# Shaping a minibinder against undecaprenyl-phosphate mannosyltransferase

The starting design is a helical minibinder of 82 residues, set against a largely hydrophobic patch on a bacterial undecaprenyl-phosphate mannosyltransferase.

Target: MRVAVVIPVYNEARWVRAAVERLLATPAPAPPGGAPCERTIILVDDGSTDGTTEIVEAMGTEGLTTPVHHGVNCGKGAALRTGFQRALDLGADIVLVHDADLEYDPADHAAALAPILDGRADAVVGSRFIGQTHRVLYYWHYIANKVITTFCGMVTNLNLSDVECCTKAFTAEALRKMTLTENRFGIEIEMIARVARARLSDPGADSPKAPHAMPPRVRRARVYEVAVSYSGRTYEEGKKITWQDGAAALWCIVKHGLL

Starting binder: GASEFFRLMASAHERLIEHQGLSRDMRAVVNSAISTLRSLEDRARRNEDEGGDEDEINRMMIEAHRAVLAAATFVMESRAAQ

Folding the sequences together gives this model.
């Protein structure tokens, strides 16, 4: 089974090599009683200007990654869409999103992929707030995230606990049914909304028990949530959450979940 | 600010009513949440005009979450029973 790890990167010269090396040092996930997955790392350089491009090229020459470059910065969402397409073109069975900045731990990948590898799930969404050690946020930021997540759940009919978590995985079938258009951080909400609306082939739809008088059967994607380790940058390290970020998330829920 | 967040959350719930086929009872619960969110918008605007007490912001955010959660719980349970 082939897993593509898609890593969008923009101006992460300090961290990108360390992030890739940490991932490579992590054992490739395996299905129960099966051989380890064939793991490919697709590293999408989104028009970096700080030396990242050269580092991405060097790692590609070393055989560590499959590099892809944008000529200019197009946004994280655009970089993910490019990486997803490349993963599908390379024949990936599963696509996993991972950030290039050490905030997420690749040791979580085995647990994140397990529901897909054992045939229970078509998609997995990470949560920073369930079952494991995680970095504490300011309380009102946490509650704002909860309000947004609750609204998203009502719109999508998914009982997720953290719609803004960057760790997500999809089967190739699910990903092909997701029309993604966001160029920036709205992609995180868009992926949830689109997978919730995706209709997948149901092998039972072709059974003799569902004959000619019925339309071809489709099913909803089976979505699992998994805990992820998160050690996000502090406020003084340049990471700021604003009321405008909350407004953008609400708009993406409406745009991709309702319209 | 917080007043804008509550306004946009109320508007998002209005869009939910417009675009999803909610039953009469589901719409009533969502409208109740909208009413709460609009009241919180007004409270947040007064709080901002009076200097921006952060403890009051926390209380308003908790109230917003309770209202949205109550609506979501009813709607999602009603859908599961269909």
């Amino acid at each position: 089974m082939r897993v593509a790890v898609v890593i969008p990167v923009y101006n992460e010269a300090r961290w990108v090599r360390a992030a890739v090396e940490r991932l490579l040092a992590t054992p490739a996930p395996a299905p129960p009683g099966g051989a380890p997955c064939e793991r490919t790392i697709i590293l999408v350089d989104d028009g970096s200007t700080d030396g990242t491009t050269e580092i991405v090229e060097a790692m590609g020459t070393e055989g560590l990654t499959t590099p892809v470059h944008h000529g200019v910065n197009c946004g994280k969402g655009a970089a993910l869409r490019t990486g997803f397409q490349r993963a599908l073109d390379l024949g990936a069975d599963i696509v996993l999103v991972h950030d290039a900045d050490l905030e997420y731990d690749p040791a979580d990948h085995a647990a994140a992929l397990a529901p897909i590898l054992d045939g229970r799930a078509d998609a997995v969404v990470g949560s920073r707030f369930i079952g494991q050690t995680h970095r504490v946020l300011y309380y009102w930021h946490y509650i704002a995230n909860k309000v947004i997540t609750t609204f998203c759940g009502m719109v999508t009919n998914l009982n997720l606990s953290d719609v803004e978590c960057c760790t997500k995985a999809f089967t190739a079938e699910a990903l092909r049914k997701m029309t993604l258009t966001e160029n920036r951080f709205g992609i995180e909400i868009e992926m949830i909304a689109r997978v919730a609306r995706a209709r997948l082939s149901d092998p039972g739809a072709d059974s003799p028990k569902a004959p000619h008088a019925m339309p071809p059967r489709v099913r909803r994607a089976r979505v699992y949530e998994v805990a992820v380790s998160y050690s996000g940058r502090t406020y003084e390290e340049g990471k700021k959450i604003t009321w405008q970020d909350g407004a953008a998330a609400l708009w993406c829920i409406v745009k991709h979940g309702l319209l | 600010g917080a007043s804008e967040f509550f306004r946009l959350m109320a508007s998002a719930h209005e869009r939910l009513i417009e675009h999803q086929g909610l039953s009469r009872d589901m719409r009533a619960v969502v409208n109740s949440a909208i009413s709460t969110l609009r009241s919180l918008e007004d409270r947040a605007r007064r709080n901002e005009d009076e200097g921006g007490d952060e403890d009051e912001i926390n209380r308003m955010m908790i109230e917003a979450h309770r209202a949205v959660l109550a609506a979501a719980t009813f709607v999602m349970e009603s859908r599961a029973a269909q």

Every structure and binding change described here comes from computational prediction, not from experiment. Target residues at this site have three-digit numbers, and all lower numbers belong to the binder.

The binder docks mainly through helices 1 and 3. Along helix 1, F5 lies against the target's W243 and L250, while M9, A12, H13 and L16 gather around F151. Helix 3 runs from the target's Y139 to M154. The binder's Q20 and R79 form hydrogen bonds to the target backbone. Each mutant is compared with the parent sequence, meaning the best design so far.

## 1. A12L and Q20L

This double mutant is predicted to bind far worse. In the parent, A12 on helix 1 rests against the target's F151, and the loop residue Q20 hydrogen-bonds to the backbone of V155. Leucine adds bulk at the first site and cannot make that bond at the second. No reliable pose emerges, and either change could be responsible.

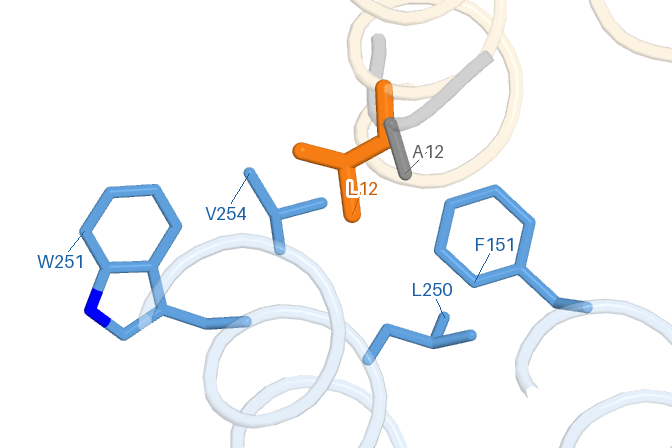
A12L near the target's F151, L250, W251 and V254, with the old side chain gray, the new one orange and target residues blue. The close-ups each come from a single predicted structure, whose polar contacts are dashed; the text follows the consensus of the predictions, so the two can differ.

## 2. Q20N

Q20N is predicted to be damaging. Asparagine keeps the amide but is one carbon shorter, probably too short to reach. It loses both the hydrogen bond to the target's V155 and the packing against L258. The binder's L16 also leaves F151, although F5 picks up V147.

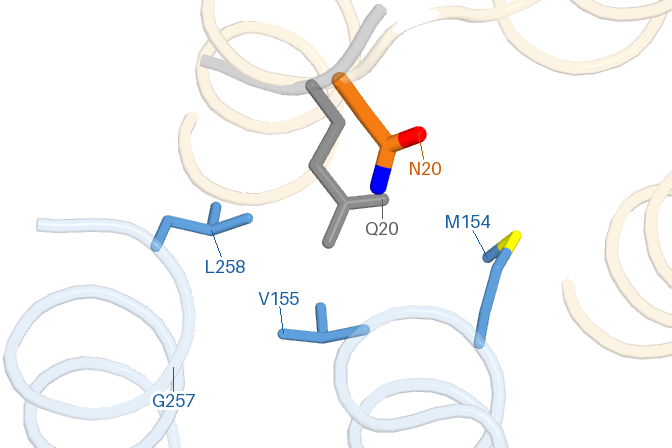
Q20N beside the target's M154, V155, G257 and L258.

## 3. A12L

On its own, A12L is predicted to bind much worse, again without a dependable pose. This substitution is therefore enough to account for the first result. Alanine's methyl group already meets the target's F151, and a branched leucine probably crowds the helix away.

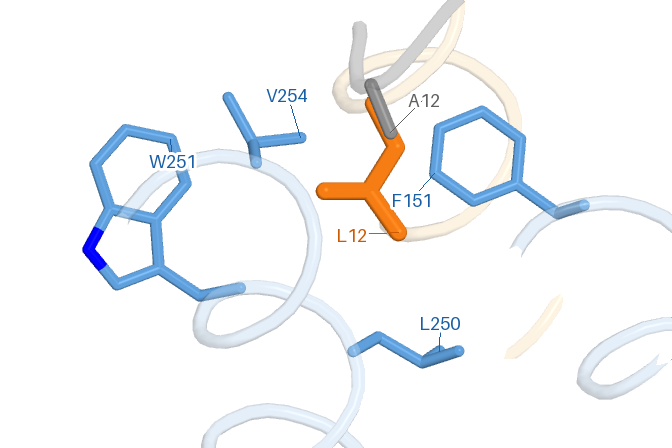
A12L with the target's F151, L250, W251 and V254.

## 4. A12E and A72M

Together, A12E and A72M are predicted to be severely damaging. Both enlarge alanines that touch the target, at F151 and M154 respectively, and glutamate also brings charge to a nonpolar surface. Crowding at position 12 would fit the leucine result, but the binder cannot be placed with confidence and methionine's share is unknown.

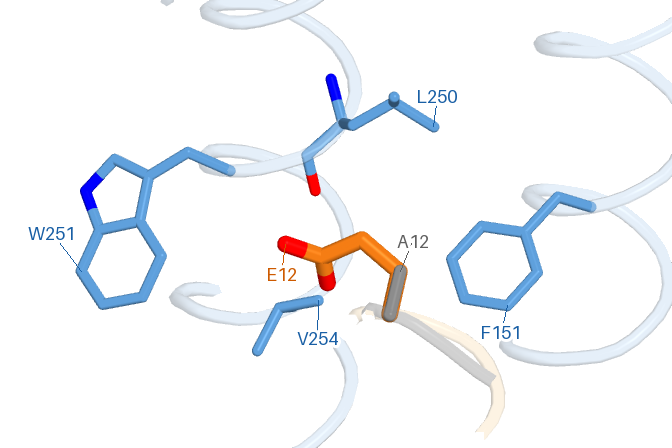
A12E overlaid on the parent's pose, near the target's F151, L250, W251 and V254.

## 5. V68I

The V68I mutant is predicted to bind better and becomes the parent sequence. On helix 3, valine touches the target's T150 and F151, whereas isoleucine keeps only T150. Elsewhere, the binder's F5 gains V147. The extra carbon may adjust how the helices settle, though the contacts offer no clear explanation.

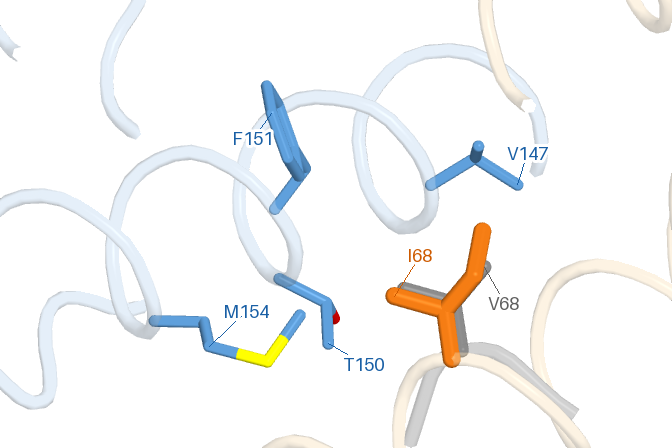
V68I among the target's V147, T150, F151 and M154.

## 6. F5Q

F5Q is predicted to bind far worse. The phenylalanine on helix 1 spans the target's V147, W243, G246 and L250, and with glutamine there is no convincing pose. A flexible, polar amide is probably a poor replacement for a broad ring on this greasy surface.

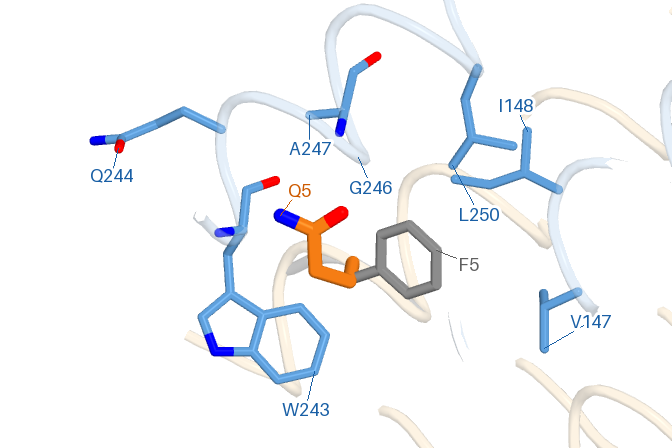
F5Q placed on the parent's pose, with the target's V147, I148, W243, G246, A247 and L250.

## 7. L69G

L69G is predicted to be advantageous and is carried forward. Leucine on helix 3 leans on the target's T150, which glycine only grazes, and the hydrogen bond from the binder's H65 to T150 disappears. Lost contacts do not explain a gain, and glycine usually destabilizes helices. Possibly the leucine was obstructing a closer fit.

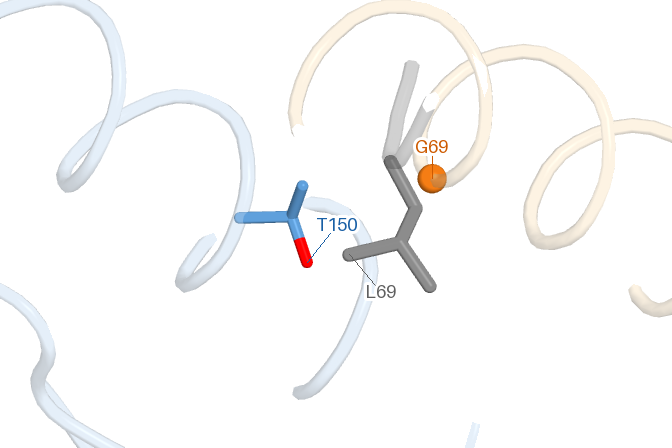
L69G opposite the target's T150.

## 8. E54W and R79W

This pair is predicted to be highly damaging. Both parent residues on helix 3 make hydrogen bonds, E54 to the target's W140 and R79 to the backbone of M154. Rigid, bulky tryptophans are unlikely to reproduce either bond. The resulting pose is too uncertain to interpret, and the two effects cannot be separated.

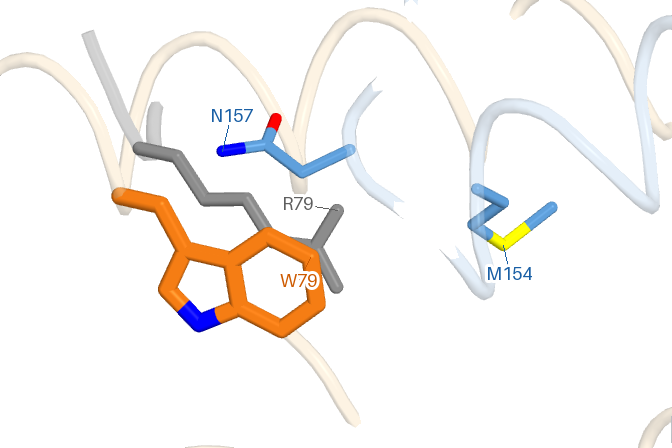
R79W beside the target's M154 and N157.

## 9. L8F

L8F is predicted to be tolerated, with little change, so the parent stays. On helix 1, either side chain contacts the target's A247, and the larger ring finds no new partner. Meanwhile, the binder's I57 loses touch with W140.

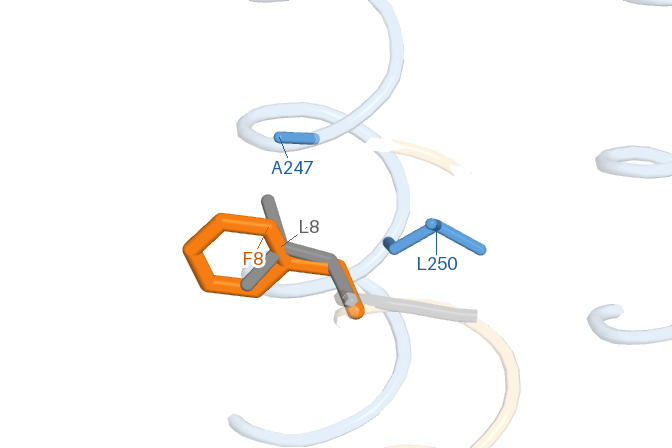
L8F near the target's A247 and L250.

## 10. H19R and I62A

With H19R and I62A, the binder is predicted to bind better, and both substitutions are kept. At the end of helix 1, arginine retains histidine's packing against the target's L258 and L259 and adds a hydrogen bond to the L258 backbone. On helix 3, alanine reduces a contact with Y139 to a light brush. Arginine's longer reach is a plausible benefit, but neither change is tested alone.

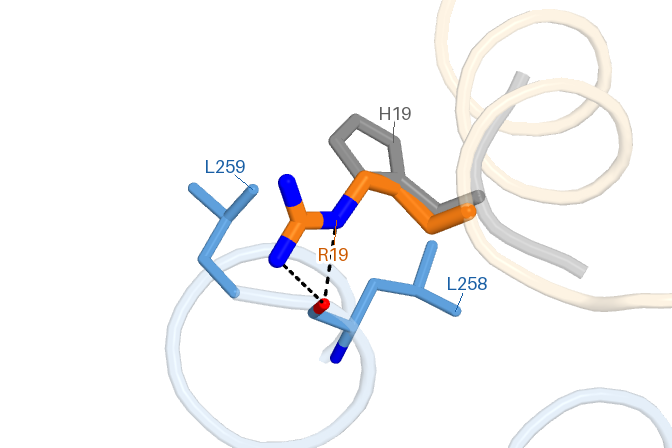
H19R with the target's L258 and L259.

## 11. A2V

The A2V mutant is predicted to bind worse. Alanine, at the start of helix 1, sits against the target's W243, but the larger valine scarcely meets it. The binder's I57 loses W243 too. Branching close to the backbone may disturb the fit around this tryptophan.

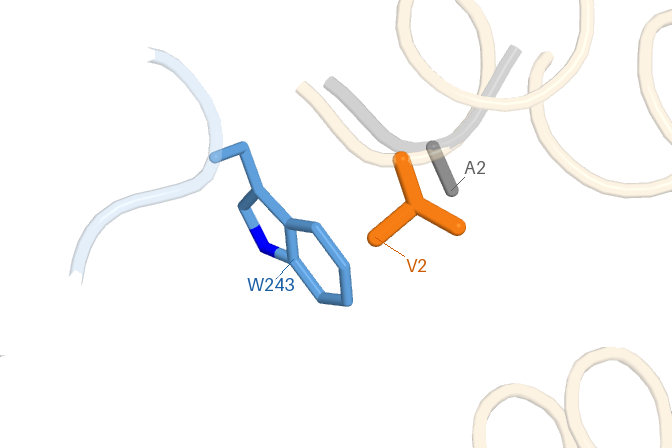
A2V next to the target's W243.

## 12. L22Y and H65F

L22Y with H65F is predicted to be advantageous, giving a new parent sequence. In the loop, tyrosine reaches the target's M154, where leucine had no lasting contact. On helix 3, histidine lay against K146 and V147, while phenylalanine meets V147, G246 and L250.

The binder also shifts on the target. F5 moves from W243 and G246 to A247, L8 trades A247 for W251, and M9 gains V254. A nonpolar ring at position 65 plausibly suits the hydrophobic surface that F5 partly vacates, but the gain belongs to the pair.

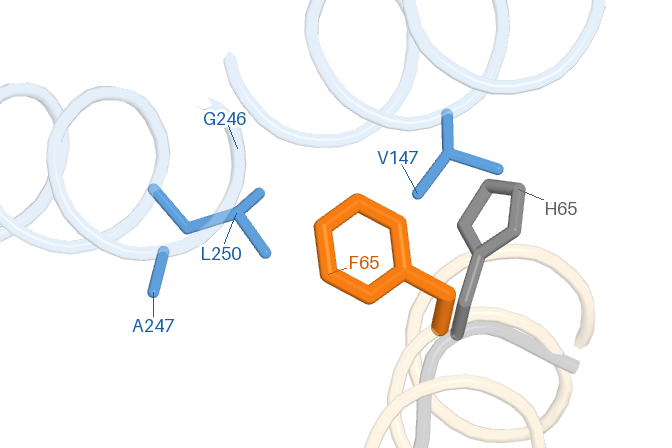
H65F with the target's V147, G246, A247 and L250, the old binder overlaid on the new pose.

## 13. M61F

M61F is predicted to be neutral and is not adopted. Phenylalanine on helix 3 preserves methionine's contact with the target's W243 and adds A247. Either hydrophobic side chain seems adequate, and the extra contact brings no evident benefit.

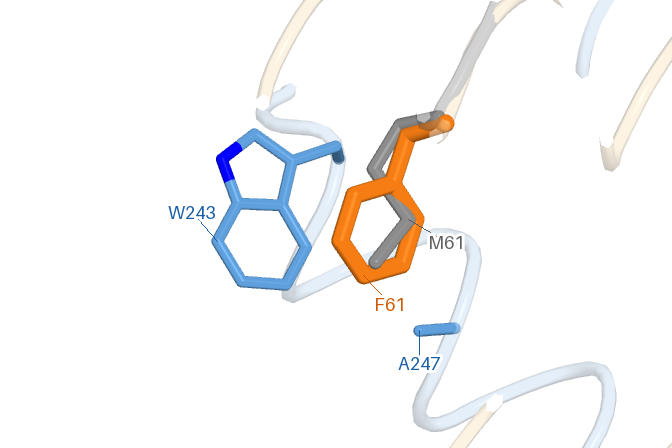
M61F against the target's W243 and A247.

## 14. N58W and M61Y

The N58W and M61Y mutant is predicted to bind worse. Both new rings on helix 3 contact the target's W243, which asparagine only skimmed and methionine already covered. The binder's M9 exchanges F151 for W251. Since phenylalanine is tolerated at 61, the tryptophan, the tyrosine hydroxyl or their combined bulk may be the cause.

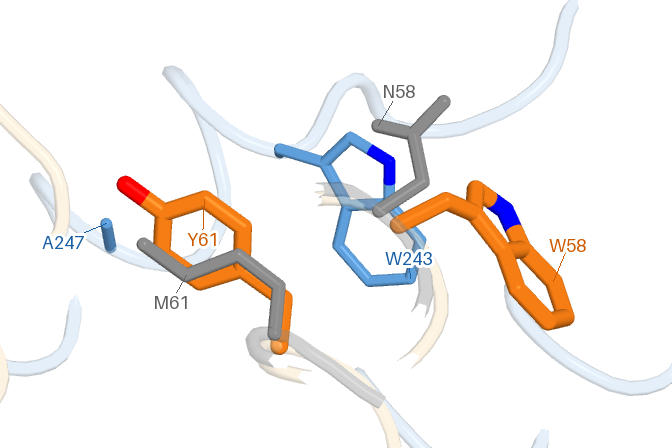
N58W and M61Y near the target's W243 and A247.

## 15. L16F and Y22G

L16F with Y22G is predicted to bind about as well as the parent, which is retained. On helix 1, phenylalanine keeps the target's M154 and L258 but drops V155, while glycine gives up the loop's contact with M154. The binder's Q20 loses its hydrogen bond to V155, and R79 gains one to the G153 backbone, along with packing against N157. These changes may offset each other.

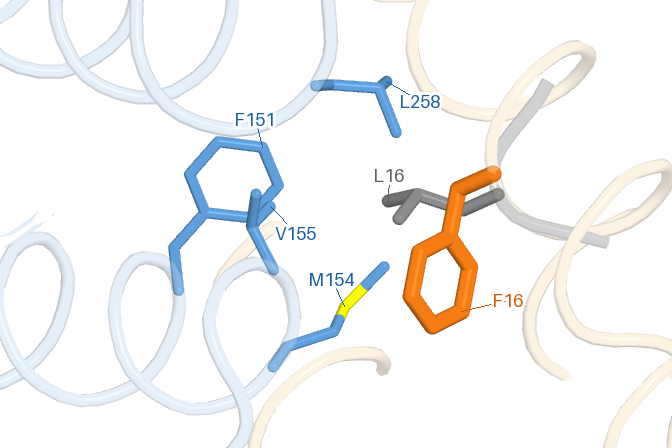
L16F among the target's F151, M154, V155 and L258.

## 16. A12G

A12G is predicted to be damaging. In the shifted pose, A12 rests on the target's V254, whereas glycine makes only glancing contact with V254 and L258. The Q20 hydrogen bond to V155 is lost as well. Removing the methyl group probably leaves a gap and loosens helix 1.

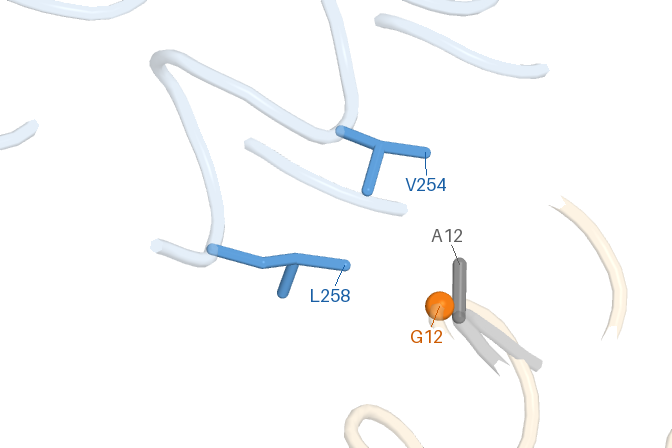
A12G beside the target's V254 and L258.

## What this target wants from a binder

The best design carries H19R, L22Y, I62A, H65F, V68I and L69G. It has a confidently modelled interface and is predicted to bind far better than the starting design.

Final binder: GASEFFRLMASAHERLIERQGYSRDMRAVVNSAISTLRSLEDRARRNEDEGGDEDEINRMMAEAFRAIGAAATFVMESRAAQ

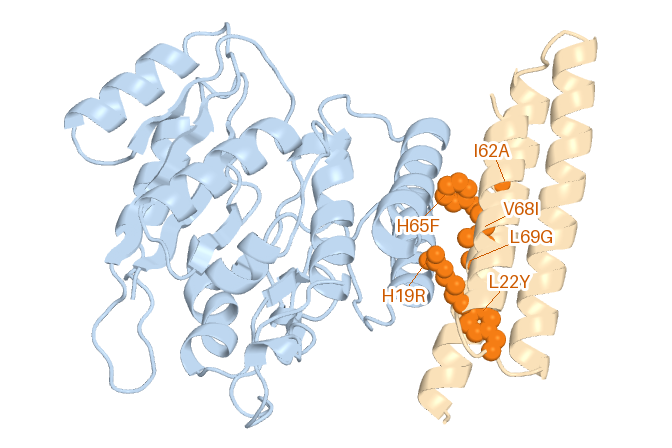
The final complex, with the target pale blue, the binder pale orange and side chains that differ from the start as orange spheres.

The predictions favor a hydrophobic face covering the target's F151, M154, W243, L250 and V254. The binder's F5, M9, L16, M61, F65 and I68 supply much of it, with leucine or phenylalanine acceptable at 8, and methionine or phenylalanine at 61. Small residues matter too: alanine is preferred to valine at 2 and to both leucine and glycine at 12, and glycine is preferred to leucine at 69.

At the rim, the predictions favor long polar side chains that reach the target backbone: R19 to L258, Q20 to V155 and R79 to M154. Support for R19, R79 and F65 comes only from paired substitutions, as it does for Y22 and A62.

The changes to avoid, on these predictions, are enlarging A12, replacing F5 with a polar residue such as glutamine, shortening Q20, swapping both E54 and R79 for tryptophan, and adding large rings at both 58 and 61 against the target's W243.